Engineer: The target is Phloem protein 2, from Mesangiospermae: MLYARNLSITWGEDKRYWNWPYAVETTSNGDEEMVDVAELVKVCWLEVQGKFDTSNLSPETTYKVVFVVMIKDPAYGWEVPVSVKLELPSGETQVHKVDLLRKPRADWIEINVGEFKTCPPNNNGDVHFSMFEIEGGKWKRGIVVKGVSIRPKS

The starting minibinder is: HMSKKEKKEKLRKQIEEDEEKLENMMEQYKDLMEDFEEEVAKIEKKGGGEESSEEIEKQEDEFEKKAAQMPKNIQNRRERIRKKIKKLKKLQ

This is the structural model for those sequences.
């Protein structure tokens, strides 16, 4: 898991736009850990980005990339779909839109970004991933970003 | 006719100029967001209720009108930078 503090969030250090509360994570053995999460106060320019070096991953393995987020009430602005993008070291991109309006509230959910297999040229270099809505000038509130999960699909 | 080294340096300088302009454009957009926040804060300080919600909605609409083409212009500048970076990589 790449947690939100390891992501690049446009104006993320500005408390007028983003708060950084703690969330409790329960480990597999029942221990509790505190992690920072990025809670959107209000913006028109939603942009969360990150990268991960694929050379650290197992070779010849298909990986799934997801944003882990929560939609919290009061929430608005999600009638405009949000884009997610995956860019591979090859330069190949996967882009699609996600309808957050219909997602469950108050629970951590996974937003699928894309998949890739760690074979040349995608076994050396960075994958880049982003979640964004920056075109419409619409104010948005009520998303909490925990991070990005990159895990073997099989 | 320019050398490969001179072409690279000229292109690097153009990229730097575009990135500076992009940063200025992002700051202008942020300034509009800050103006909106100030107006909303004034409305909330006067009190809550239905009238305050209506005034905030009007401020949101005014912000959208002021922002107009700014998001599109910012994205166009980013694409311009991306294209130049690709061109620079081909020269290396």

Analyst: Every structure and outcome here is a computational prediction, with no assay behind it.

Engineer: The binder's E37, in helix 1, packs against the target's Y17. Does E37->K weaken binding?

Analyst: No, predicted binding is about the same. The lysine rests on the target's W139 instead, and other small gains and losses seem to cancel. The starting sequence remains the working design.

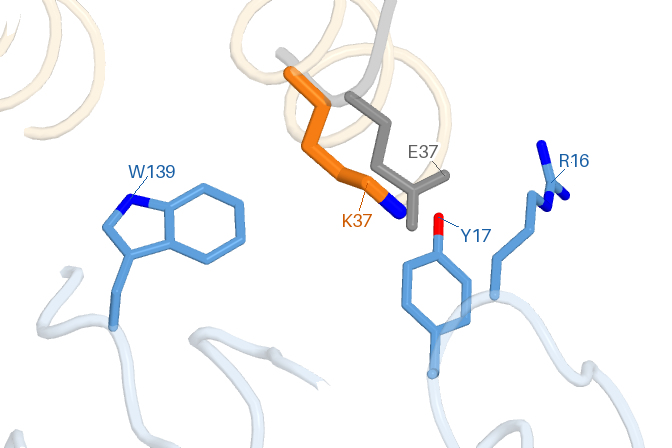
E37->K near the target's R16, Y17 and W139, with the old side chain gray, the new one orange and target residues blue. The close-ups each come from a single predicted structure, whose polar contacts are dashed; only those that persist from model to model count as bonds in the text.

Engineer: In helix 2, I74 lies against the target's W45. Is binding preserved, improved or reduced following I74->Y?

Analyst: Greatly improved, in the prediction. Tyrosine reaches both W45 and I134, and the binder shifts, gaining hydrogen bonds to the target's backbone at W45 and W139. The broad ring probably covers this nonpolar patch better. This mutant becomes the working design.

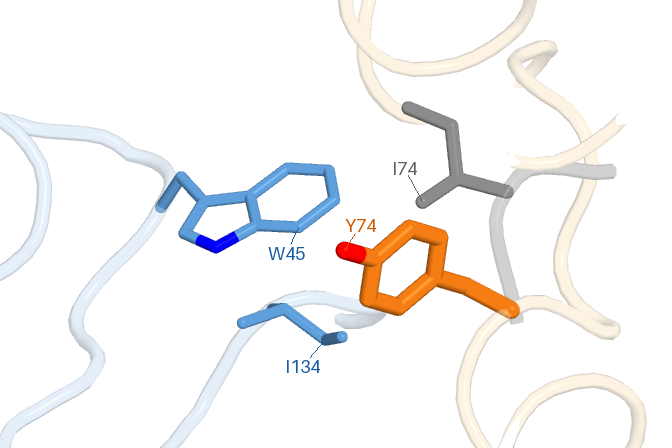
I74->Y with the target's W45 and I134.

Engineer: F36, in helix 1, packs on the target's W139. How does F36->A alter recognition?

Analyst: Modelled recognition worsens sharply. Alanine hardly reaches W139, and both of those backbone hydrogen bonds disappear. A methyl group is probably too small to support the tryptophan. F36 stays.

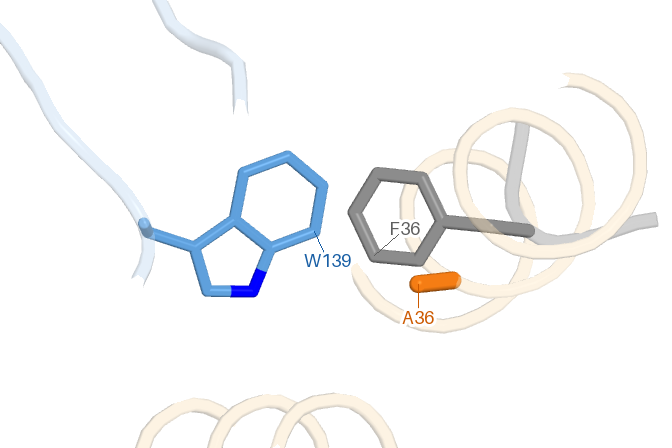
F36->A beside the target's W139.

Engineer: R78, in helix 2, forms a salt bridge with the target's E47 and a hydrogen bond with Q49. Does R78->M weaken binding?

Analyst: Yes, the predicted loss is large, and no reliable binding arrangement emerges. Methionine is long but lacks arginine's charge and hydrogen bond donors, which this polar patch of strand seems to need. R78 stays.

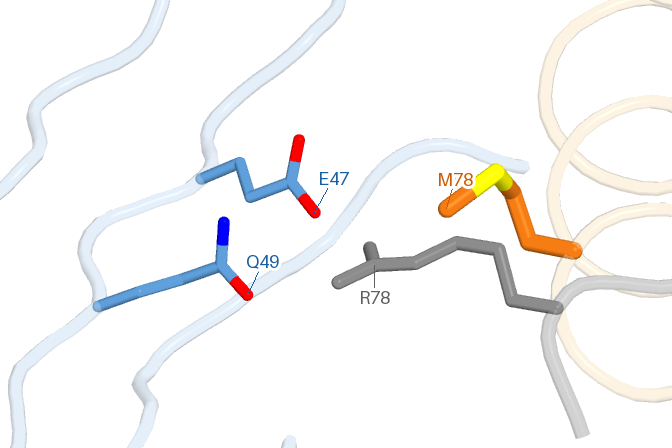
R78->M overlaid on the earlier pose, with the target's E47 and Q49.

Engineer: Also in helix 2, A67 grazes the target's G137, while Y74 covers W45 and I134. Is binding preserved, improved or reduced with A67->P/Y74->W?

Analyst: Heavily reduced, by prediction, with no trustworthy placement of the binder. Proline could disrupt the helix, or tryptophan could be too bulky, but the pair doesn't separate those possibilities. Neither is kept.

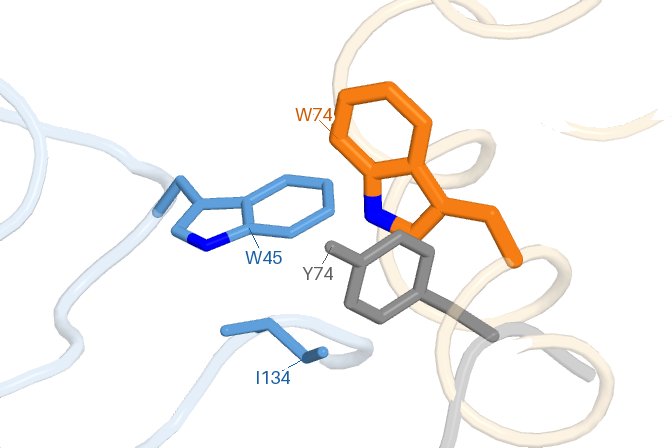
Y74->W overlaid on the earlier pose, with the target's W45 and I134.

Engineer: E60, in helix 2, touches the target's K42 and W139, with a salt bridge to the first and a backbone hydrogen bond to the second. What does E60->V do to recognition?

Analyst: Predicted recognition is much worse, and the pose becomes uncertain. Valine is short, uncharged and branched near the backbone, so it may suit both this spot and the helix poorly. E60 stays.

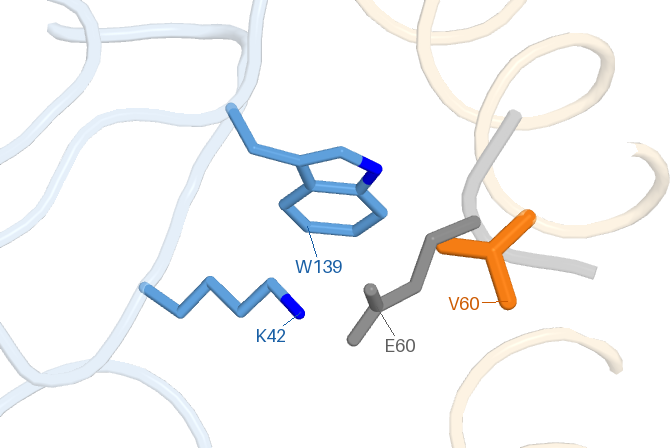
E60->V overlaid on the earlier pose, with the target's K42 and W139.

Engineer: Neither K8 in helix 1 nor P71 in helix 2 touches the target consistently in the working design. Does K8->I/P71->S weaken binding?

Analyst: No, it strengthens predicted binding. S71 hydrogen bonds to the target's backbone at I134, while I8 makes no lasting contact. The binder shifts, and its K30 pairs with the target's D14. E60 loses its salt bridge, so that bridge appears dispensable. Replacing a helical proline with a hydrogen bond donor plausibly helps, though neither substitution is tested alone. Both enter the working design.

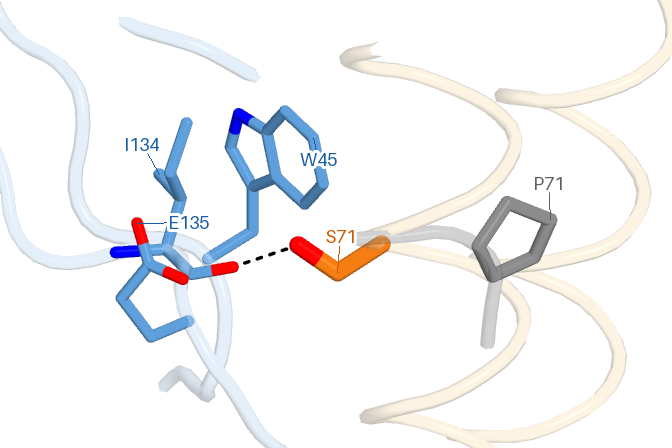
P71->S with the target's W45, I134 and E135.

Engineer: K30, in helix 1, packs on the target's W11 and Y17 and pairs with D14, close to the like-charged R16. A68, in helix 2, brushes E135 and G136. Is binding preserved, improved or reduced after K30->I/A68->I?

Analyst: Reduced, according to the model. I30 keeps only the W11 contact, and I68 merely skims the loop from E135 to G137. Losing lysine's reach and charge may be the cost, though I68 could contribute. Both are dropped.

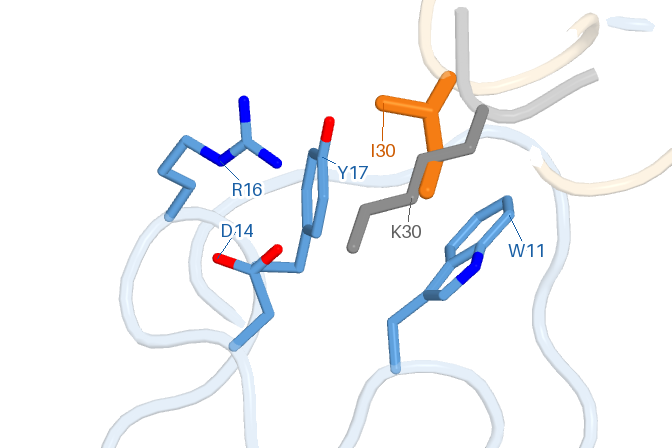
K30->I with the target's W11, D14, R16 and Y17.

Engineer: M26, in helix 1, rests on the target's W11 and W45, one turn from K30 and its D14 bridge. How does M26->A/K30->F alter recognition?

Analyst: It worsens greatly in the prediction, leaving no dependable pose. Alanine may leave a gap by the tryptophans, and phenylalanine cannot pair with D14. Either or both could matter, and neither is kept.

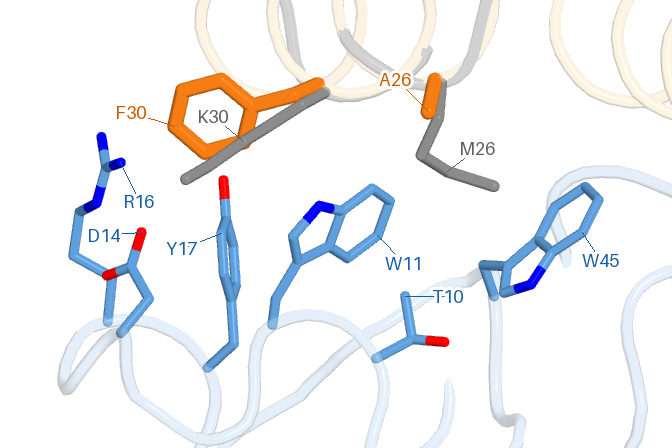
M26->A/K30->F overlaid on the earlier pose, with the target's T10, W11, D14, R16, Y17 and W45.

Engineer: The binder's Y74 now packs on the target's W45. Does Y74->D weaken binding?

Analyst: Yes, severely, and the model cannot place the binder with confidence. Aspartate probably covers too little of W45 and brings a negative charge near the target's E47. Y74 stays.

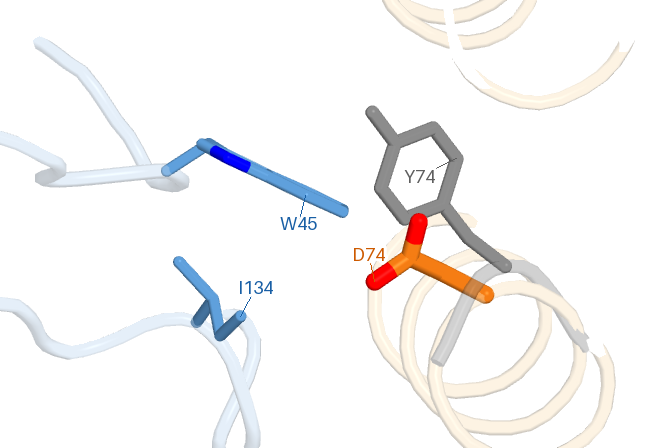
Y74->D with the target's W45 and I134.

Engineer: F63, in helix 2, sits against the target's C44, G137 and W139, and A68 lightly touches E135 and G136. Is binding preserved, improved or reduced following F63->E/A68->I?

Analyst: Predicted binding is much reduced. E63 holds no consistent contact, while I68 brushes the same residues as alanine. Trading a well-packed ring for a charge is the likelier cause, but I68 is again not isolated. Both are discarded.

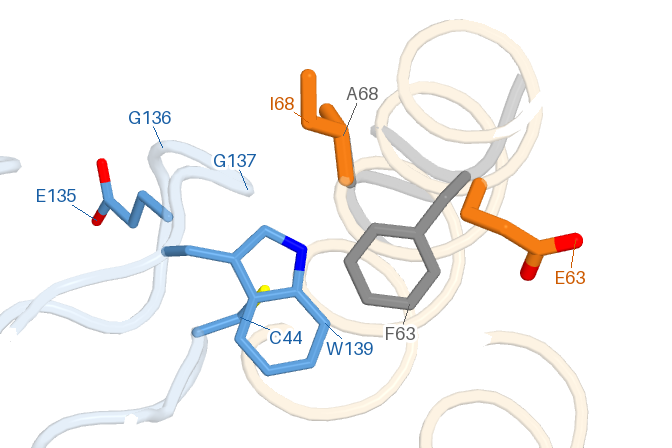
F63->E/A68->I with the target's C44, E135, G136, G137 and W139.

Engineer: E34, in helix 1, makes a salt bridge with the target's R16. How does E34->K change recognition?

Analyst: Computed recognition falls steeply, with no settled pose. The reversal likely turns attraction into repulsion, with the binder's K30 already near R16. E34 stays.

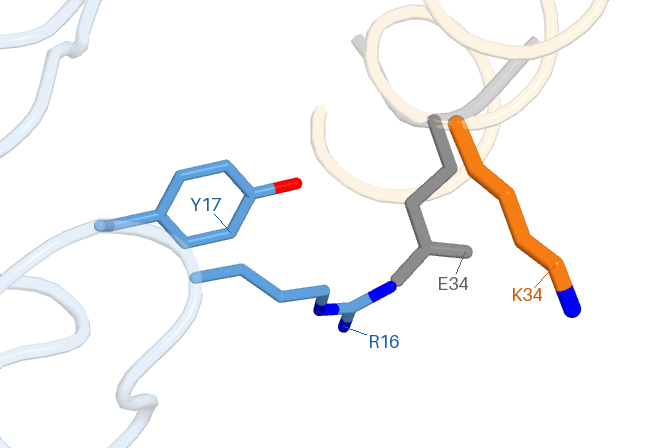
E34->K overlaid on the earlier pose, with the target's R16 and Y17.

Engineer: M26 packs on the target's W11 and W45, while K86, in helix 2, has no regular partner. Does M26->L/K86->R weaken binding?

Analyst: No, binding is predicted to strengthen. L26 keeps both tryptophans and adds T10, while R86 has no stable contact in this mutant. Leucine may fit the nonpolar surface more snugly, though the credit can't be divided. Both join the working design.

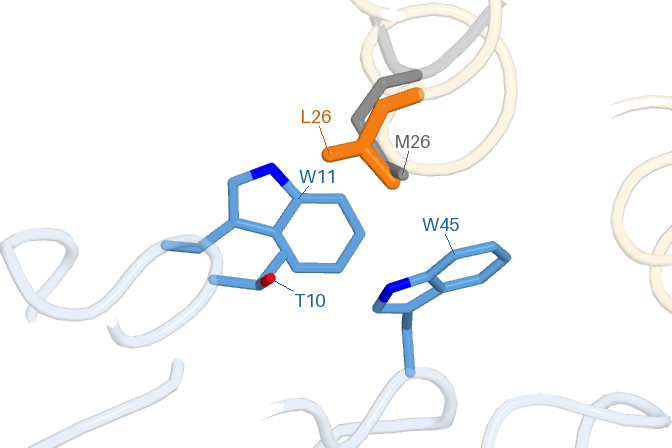
M26->L with the target's T10, W11 and W45.

Engineer: The binder's I85, in helix 2, makes no steady contact with the target. Is binding preserved, improved or reduced by I85->E?

Analyst: Improved, in the prediction, though the glutamate makes none either. Elsewhere, the binder's Y29 gains packing on W11, S71 packs on I134 and E34 hydrogen bonds to Y17. Its R82 no longer sits close to the target's like-charged K85, while L26 loses W11 and F63 loses W139. The contacts give no clear explanation, so the effect may be indirect. E85 is carried forward.

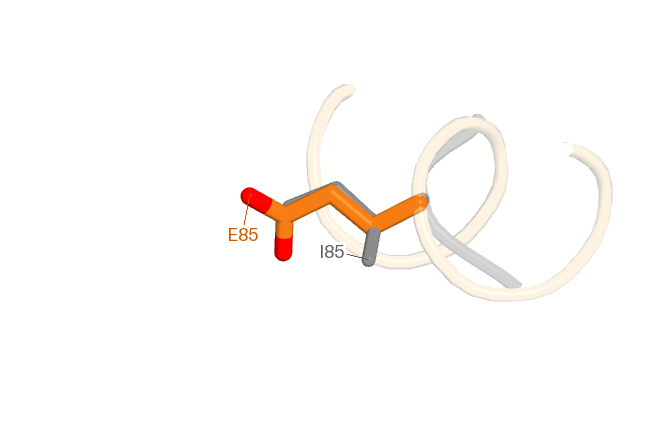
I85->E with the old binder overlaid on the new pose and no target residue close enough to draw.

Engineer: R78 still engages the target's E47 and Q49, and K89, near the end of helix 2, grazes N124 and G125. How does R78->M/K89->Q alter recognition?

Analyst: Predicted recognition is far worse. M78 only brushes Q49, the E47 salt bridge is gone, and Q89 skims G125. Since R78->M alone was so costly earlier, it probably accounts for much of this. Neither is kept.

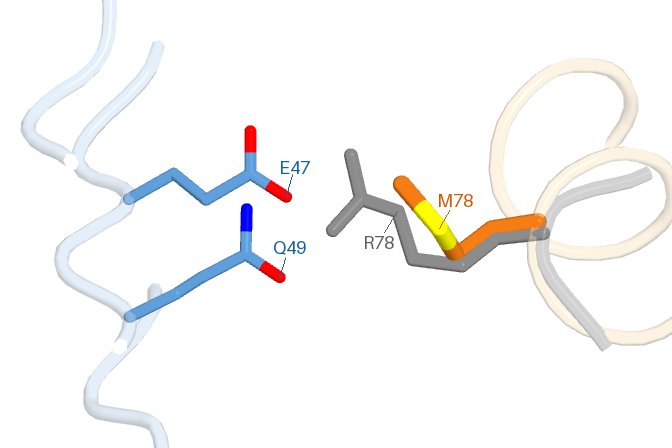
R78->M with the target's E47 and Q49.

Engineer: Which design comes out best overall?

Analyst: The one carrying K8->I/M26->L/P71->S/I74->Y/I85->E/K86->R. It is predicted to bind far better than the start, with a confidently modelled interface. Its sequence is: HMSKKEKIEKLRKQIEEDEEKLENMLEQYKDLMEDFEEEVAKIEKKGGGEESSEEIEKQEDEFEKKAAQMSKNYQNRRERIRKKERKLKKLQ

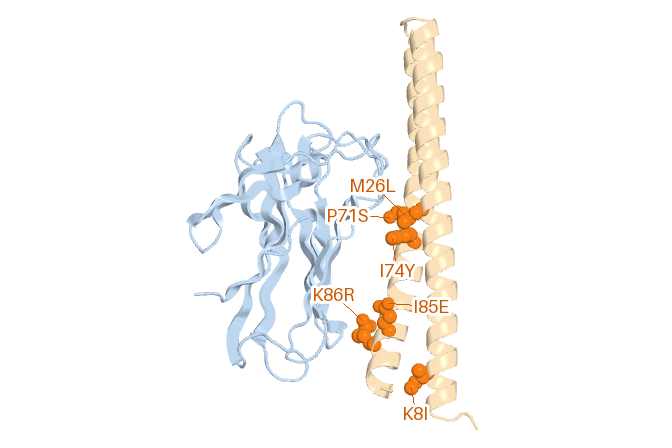
The final complex, with the target pale blue, the binder pale orange and side chains that differ from the start as orange spheres.

Engineer: What does this target want from a binder?

Analyst: The predictions favor nonpolar cover for its tryptophans W11, W45 and W139 and for nearby C44. The binder supplies that with L26, Y29, M33, F36, F63 and Y74. The rings at 36 and 74 have the clearest support, since both are tested alone.

Around that core, they favor matched charges: the binder's E34 against R16, R78 against E47 and, less certainly, K30 against D14. They also favor glutamate over valine at 60, glutamate over isoleucine at 85 and possibly serine at 71 for the I134 backbone. In the final model, the binder's R82 and R86 both pair with the target's E87, though neither is tested alone. Position 37 tolerates either charge.

The predictions disfavor shrinking the ring at 36, putting an acid at 74 or probably 63, reversing the charge at 34 and removing it at 78.